# Side-chain changes in a nanobody against a Pseudomonas DUF2218 protein

The target is a DUF2218 domain-containing protein from Pseudomonas.

Target sequence: MPESRATVSTEHAVRCVTRLCRHWSHKFQVSFDESRGEIFFDPARCVLTVIEGGLQVLIEAPDEATLDQLEPVVADHLQRMVADEALQISWQR

Starting nanobody, numbered sequentially along the chain: QVQLVESGGGMVQPGGSLRLSCAASGFTFSESYFSWVRRAPGKGPEWVSYISSNGKYKLYADSVKGRFTISRDNAKNTLYLQMNSLKPEDTALYYCARLDIGSGVRIYWGQGTQVTVSS

Predicted structure:
């Protein structure tokens, strides 16, 4: 499956993962803890991993068009989780 | 059923402006995420811009930053793309796209509106 990845610098990585996963658990199958979250958008998925100084984000999707549409949605929602910090999110494929 | 109907395309000279509209029905507009996507002759789809449900988060492709502005009017269920300083390379069929992340990921497309920039 096509993949897109971003490494995001933030002082609030655990907050991003837990808040985002909790938010989407109302609509999707989600599994998470303080270090990692996995959100199933069937047939796509998003994996968030806490790393030193931030987090890594992986999107897997069935095609490039779905990646193009999911990237901004995930970026938008990550930004919502840390209202006082401007995130820089650059996707690599 | 979901409907997205683009309008406002046309022919314009380089340096000109156009405003595209996307009229939407069949879903809760104010809770939806939208993008503009364009397809130039002989090329694949190119994502252009994104707007969040409340309109506060917007993203643009590098090729259009500073020239294009995405907006929405939730009272009128309408998405807009203001295109200024148009260039020949902006010539394309422009689609609005709704990303639905309900119980799974689905993309809904309109029919597109043609923009032609030529001297």
């Amino acid at each position: 499956m096509p993949e897109s990845r971003a490494t995001v610098s933030t002082e609030h990585a655990v907050r991003c993962v837990t808040r985002l996963c909790r938010h989407w658990s109302h609509k999707f199958q989600v599994s998470f803890d303080e270090s990692r979250g996995e959100i199933f958008f069937d047939p796509a998925r998003c994996v968030l991993t806490v790393i030193e100084g931030g987090l890594q984000v992986l999107i897997e999707a069935p095609d490039e068009a779905t990646l193009d549409q999911l990237e901004p949605v995930v970026a938008d929602h990550l930004q919502r989780m840390v209202a006082d910090e401007a995130l820089q999110i650059s996707w690599q494929r | 059923q979901v409907q997205l109907v683009e309008s406002g395309g046309g022919m314009v000279q380089p340096g000109g402006s156009l405003r595209l509209s996307c009229a939407a029905s069949g879903f809760t507009f104010s809770e939806s995420y939208f993008s503009w996507v364009r397809r130039a002759p002989g090329k694949g789809p190119e994502w252009v811009s994104y707007i969040s449900s409340n309109g506060k988060y917007k993203l643009y492709a590098d090729s259009v930053k500073g020239r294009f502005t995405i907006s929405r009017d939730n009272a009128k269920n309408t998405l807009y793309l203001q295109m200024n300083s148009l260039k020949p390379e902006d010539t394309a069929l422009y689609y609005c796209a709704r990303l639905d992340i309900g119980s799974g990921v689905r993309i809904y497309w309109g029919q597109g509106t043609q923009v032609t920039v030529s001297s």

Every structure and outcome here is a model's prediction, and none has been tested in the laboratory.

## Y50L/I101V

What happens when the binder's Y50 in CDR2 becomes leucine and its I101 in CDR3 becomes valine? Predicted affinity decreases sharply, and the starting design stays.

Y50 lies against the target's P72, V73 and D76 and hydrogen-bonds to D76, while I101 touches the target's W24 and F28. Leucine has no hydroxyl and valine has less reach, so either change could matter. The model cannot place this candidate reliably, leaving its contacts unknown.

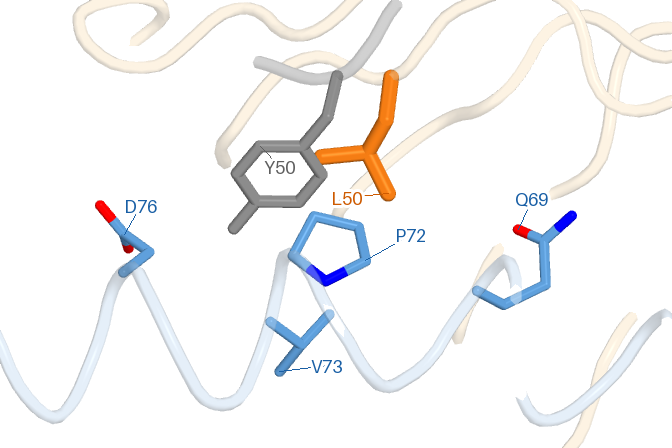
Y50L beside target Q69, P72, V73 and D76, with the old side chain gray, the new one orange and target residues blue. Throughout, dashed lines are the polar contacts of just the one model drawn; some don't hold up in repeat predictions, and the text doesn't count them.

## G102W/I107S

How does CDR3 respond to tryptophan at 102 and serine at 107? The pair is predicted to be very harmful and is dropped.

G102 only grazes the target's K27 and F28, whereas I107 rests on its A65, T66 and Q69. No dependable arrangement emerges for the candidate. Tryptophan may crowd the loop, or serine may give up useful nonpolar contact.

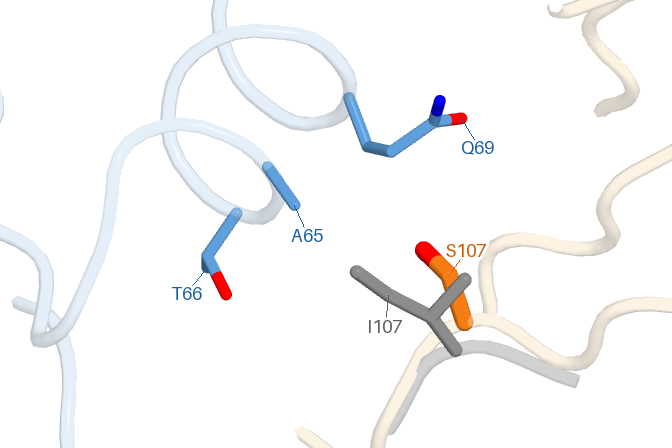
I107S, laid onto the earlier design's pose, with target A65, T66 and Q69.

## Y57E/L99V

What about glutamate at 57 in CDR2, together with valine at 99 in CDR3? This candidate comes out behind the starting design in the prediction.

Y57 covers the target's A75, D76 and Q79, but E57 touches only D76, bringing two negative charges together. L99 reaches the target's Q69, L70 and V73, and the shorter valine keeps just Q69. The binder's Y33 and I107 also lose touch with target V73 and T66, respectively. Repulsion and looser packing could both contribute.

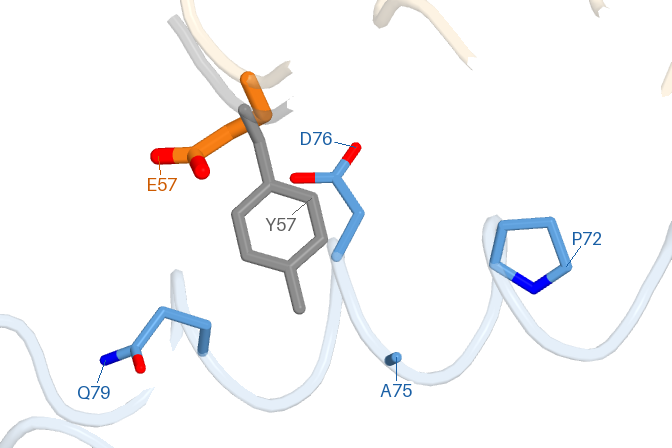
Y57E with target P72, A75, D76 and Q79.

## V105G

What does removing the side chain at 105 in CDR3 do? It is predicted to diminish binding greatly, so valine stays.

V105 forms backbone-to-backbone hydrogen bonds with the target's F41 and D42 and nestles against F41, T66 and L70. Glycine could in principle make the same bonds, yet the model finds no convincing complex. The valine side chain probably both fills space and steadies the backbone for pairing.

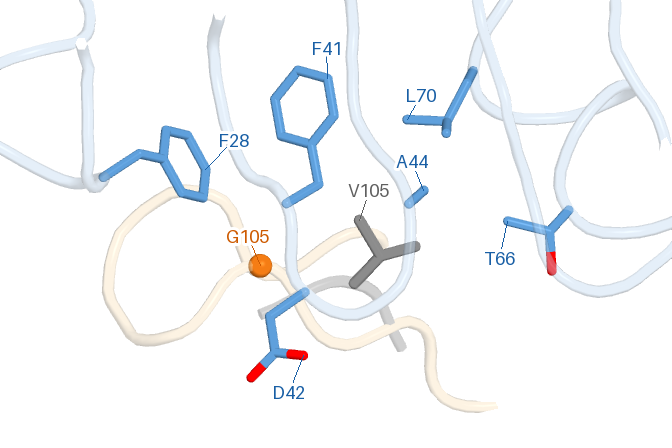
V105G with target F28, F41, D42, A44, T66 and L70.

## L59I

Does it matter whether CDR2 carries leucine or isoleucine at 59? The change is predicted to be harmless but brings no clear gain, and leucine is retained.

Both side chains touch the target's P72. They share size and nonpolar character, which suggests that this contact tolerates a shift in branching.

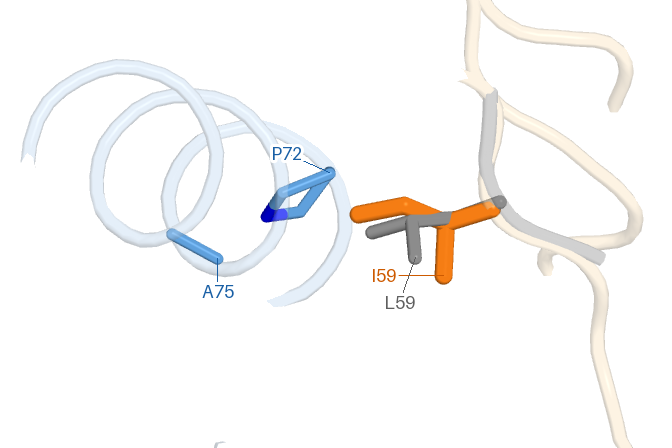
L59I with target P72 and A75.

## N54D

What follows when the neutral N54 in CDR2 becomes a negatively charged aspartate? Predicted affinity increases, making this the best design so far.

N54 has no lasting contact with the target, whereas D54 forms a salt bridge with the target's R80. The binder's S52 also gains a hydrogen bond to that arginine. Since asparagine and aspartate are nearly the same shape, the complementary charge is the likely reason. D54 is carried forward.

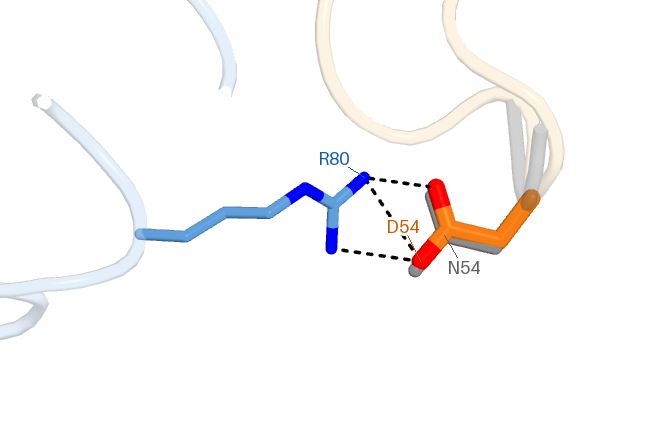
N54D with target R80.

## V105G with D54 present

How does glycine at 105 fare now that the binder carries D54? The candidate is far less likely to bind, by the model, and is set aside.

In the best design so far, V105 still pairs with the backbone of target F41 and D42 and touches F41 and T66. With glycine, the binder's placement is again uncertain. The salt bridge in CDR2 apparently cannot substitute for this part of CDR3.

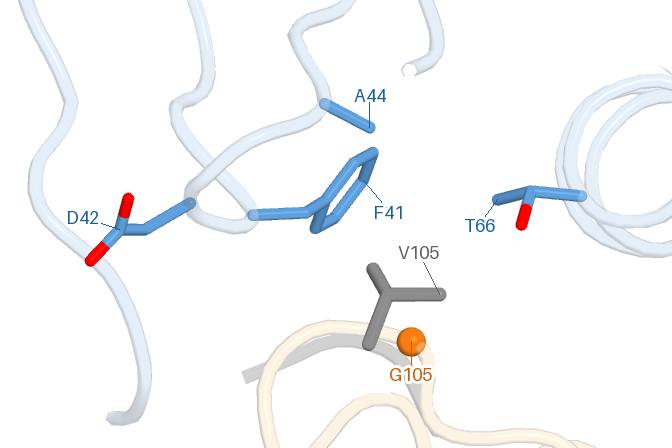
V105G with target F41, D42, A44 and T66.

## D54W

What if the binder's D54 becomes a large aromatic tryptophan? The candidate comes out far behind in the prediction, so aspartate remains.

W54 leans against the target's R80, but the salt bridge disappears, as does the hydrogen bond from the binder's S52. Aromatic rings can interact favorably with arginine, yet here that contact seems a poor replacement for an opposite charge.

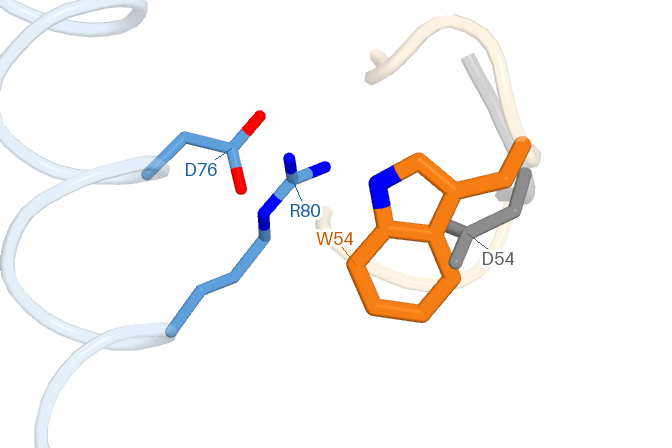
D54W with target D76 and R80.

## S35R

How does arginine compare with serine at 35 in CDR1? Predicted affinity decreases steeply, and the change is discarded.

The small S35 hydrogen-bonds to the target's Q69. Arginine is much longer and carries a charge, so it may not fit in the same space. That remains an inference, because the model gives no trustworthy structure for this complex.

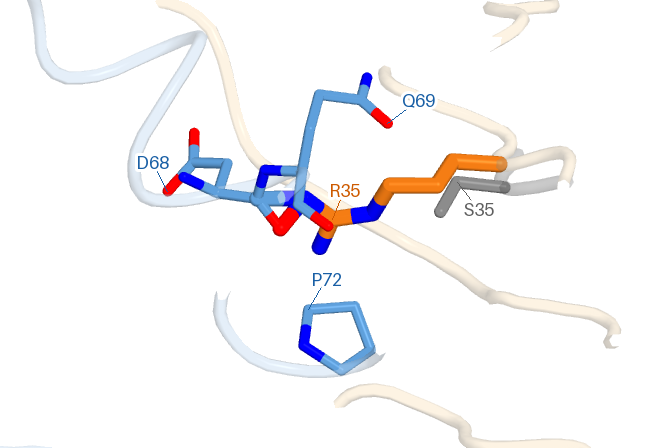
S35R with target D68, Q69 and P72.

## Y57M

What is the effect of a flexible methionine in place of the binder's Y57? It is predicted to be very harmful, and tyrosine stays.

M57 keeps contact with the target's D76 and Q79 but loses A75, while the binder's V105 picks up target L70. These modest shifts do not fully explain so large a drop. A broad, rigid ring may cover this stretch of helix better than a flexible chain.

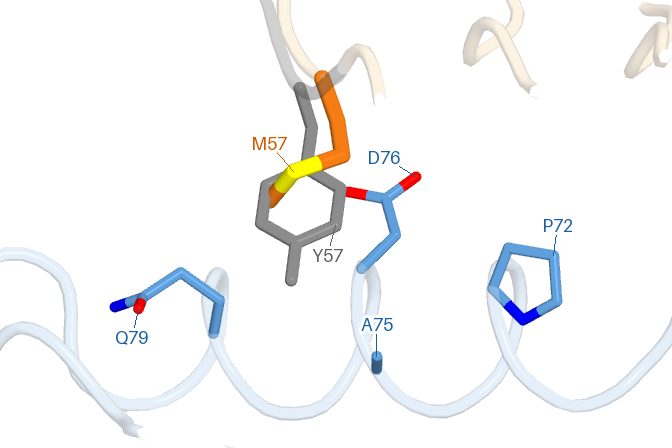
Y57M with target P72, A75, D76 and Q79.

## Y50L/L59M

Where does a candidate with leucine at 50 and methionine at 59, both in CDR2, land? It comes out far behind in the prediction, and neither change is kept.

M59 touches the target's P72, as leucine does. L50 also keeps P72, but loses V73 and D76, including the hydrogen bond. Nearby, the binder's S52 lets go of target R80, and its Y57 trades target A75 and Q79 for P72. A new hydrogen bond from binder Y33 to target D76 and a contact from binder V105 to target L70 do not appear to compensate. The contacts point toward Y50L, though it is never tested alone.

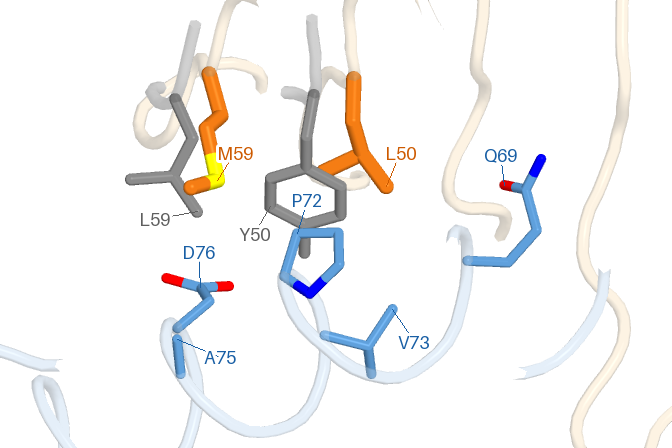
Y50L/L59M with target Q69, P72, V73, A75 and D76.

## D54G

What happens with glycine at the binder's position 54? The change is predicted to diminish binding severely, and D54 is retained.

G54 makes no persistent contact with the target, and both the salt bridge and the binder's S52 hydrogen bond to target R80 vanish. Asparagine, tryptophan and glycine all lack these two interactions, suggesting that aspartate holds the arginine where S52 can reach it.

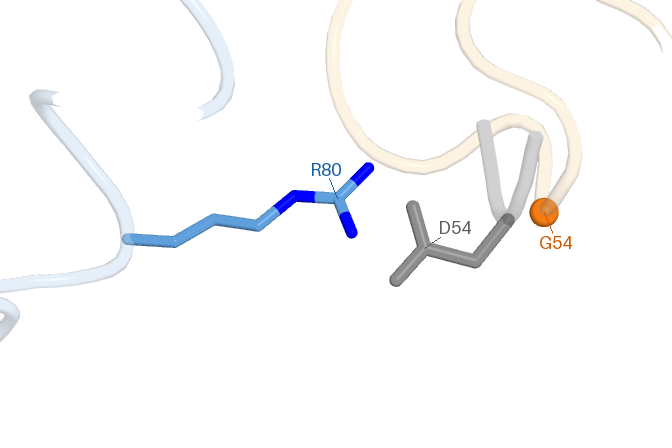
D54G with target R80.

## S35N/Y57F

What comes of pairing asparagine at 35 in CDR1 with phenylalanine at 57 in CDR2? Together they are predicted to boost binding, and both enter the best design so far.

N35 keeps the hydrogen bond to the target's Q69 and now also sits snugly against that residue. F57 covers target A75, D76 and Q79 just as tyrosine does, so the ring seems to matter more than the hydroxyl. Meanwhile, the binder's L99 loses contact with target V73. Because the changes arrive together, neither can be credited alone.

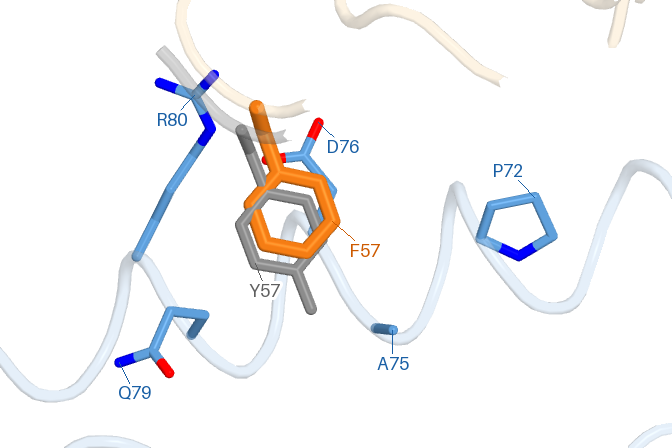
Y57F with target P72, A75, D76, Q79 and R80.

## L99T

How does a smaller, polar threonine do at 99 in CDR3? This candidate is less likely to bind, by the model, so leucine stays.

L99 touches the target's Q69 and L70. T99 keeps Q69 and hydrogen-bonds to it, but gives up L70, and the binder's N35 loses its own bond to Q69. Along CDR3, I101 shifts from target F41 to W24, and I107 loses target A65. The design seems to swap one hydrogen bond for another while sacrificing nonpolar contact.

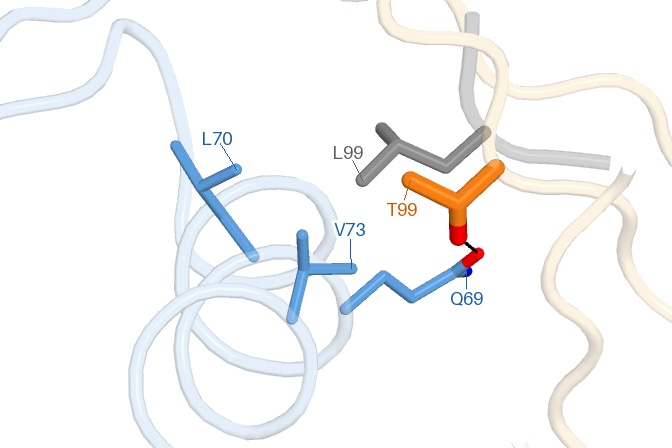
L99T with target Q69, L70 and V73.

## S103N

What does asparagine do in place of S103 in CDR3? Predicted affinity is essentially unchanged, and serine is kept.

Neither residue makes a sustained contact with the target, which probably explains why one small polar side chain serves about as well as the other.

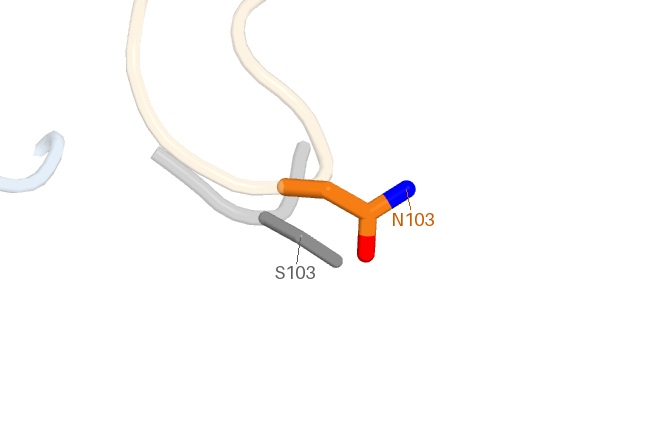
S103N, with no target residue close enough to be drawn.

## F34L

And if F34 in CDR1 becomes leucine? The change is predicted to be helpful and joins the best design so far.

Neither side chain steadily touches the target, so the contacts do not explain the gain. This position usually faces a nanobody's core, and leucine might subtly adjust how the neighboring Y33 and N35 are presented.

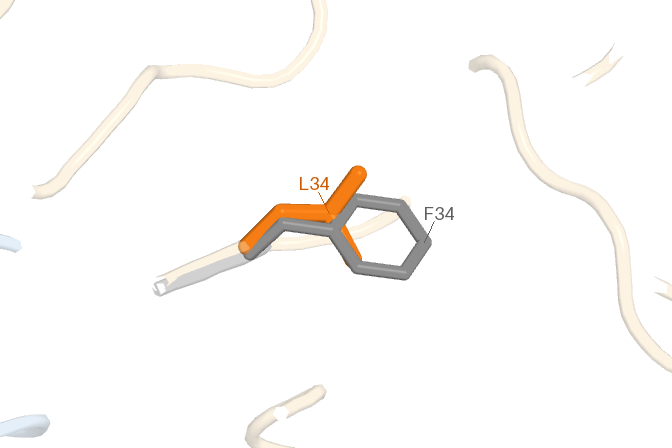
F34L, with no target residue near enough to be shown.

## L59D/I107A

What results from aspartate at 59 in CDR2 and alanine at 107 in CDR3? Predicted affinity decreases greatly, and both changes are left out.

L59 rests on the target's P72, and I107 on its A65, T66 and Q69. Aspartate would put a charge beside a nonpolar proline ring, while alanine would remove most of the isoleucine's surface. The model cannot settle on a placement, and the two effects cannot be separated.

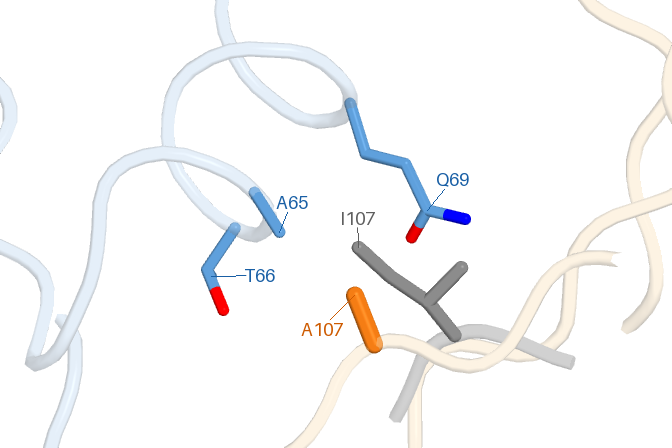
I107A with target A65, T66 and Q69.

## F34L/S35N/N54D/Y57F and what this target wants

The best design overall carries F34L/S35N/N54D/Y57F and comes out far ahead of the starting design in the prediction.

Its sequence: QVQLVESGGGMVQPGGSLRLSCAASGFTFSESYLNWVRRAPGKGPEWVSYISSDGKFKLYADSVKGRFTISRDNAKNTLYLQMNSLKPEDTALYYCARLDIGSGVRIYWGQGTQVTVSS

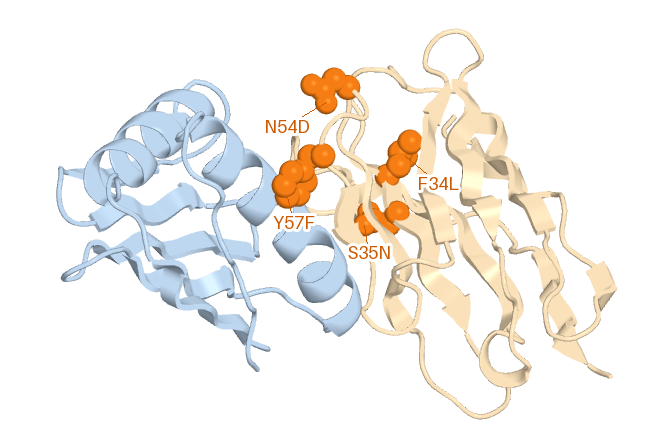
The whole final complex, with the target pale blue, the binder pale orange and the side chains that differ from the start as orange spheres.

Along the target's helical surface from P72 to R80, the predictions favor aromatic binder residues: Y33 against V73 and H77, Y50 against P72 and V73 with a hydrogen bond to D76, and a ring at 57 over A75, D76 and Q79. They also favor aspartate at 54, which joins the binder's S52 in holding target R80, and a compact hydrogen-bonding residue at 35 facing target Q69. Leucine or isoleucine at 59 suits target P72, and leucine is preferred to phenylalanine at 34 despite making no steady contact.

In CDR3, the predictions favor branched nonpolar side chains: L99 on target Q69 and L70, I101 on F28 and F41, I107 on A65, T66 and Q69, and V105 pairing its backbone with F41 and D42. The binder's framework adds W47 against target D68 and W109 against A65.

Single changes argue against glycine at 105, arginine at 35, methionine at 57, threonine at 99 and losing the negative charge at 54. With less certainty, since they come in pairs, the other candidates suggest avoiding acidic residues at 57 or 59, leucine at 50, bulk at 102 and smaller side chains at 99, 101 or 107.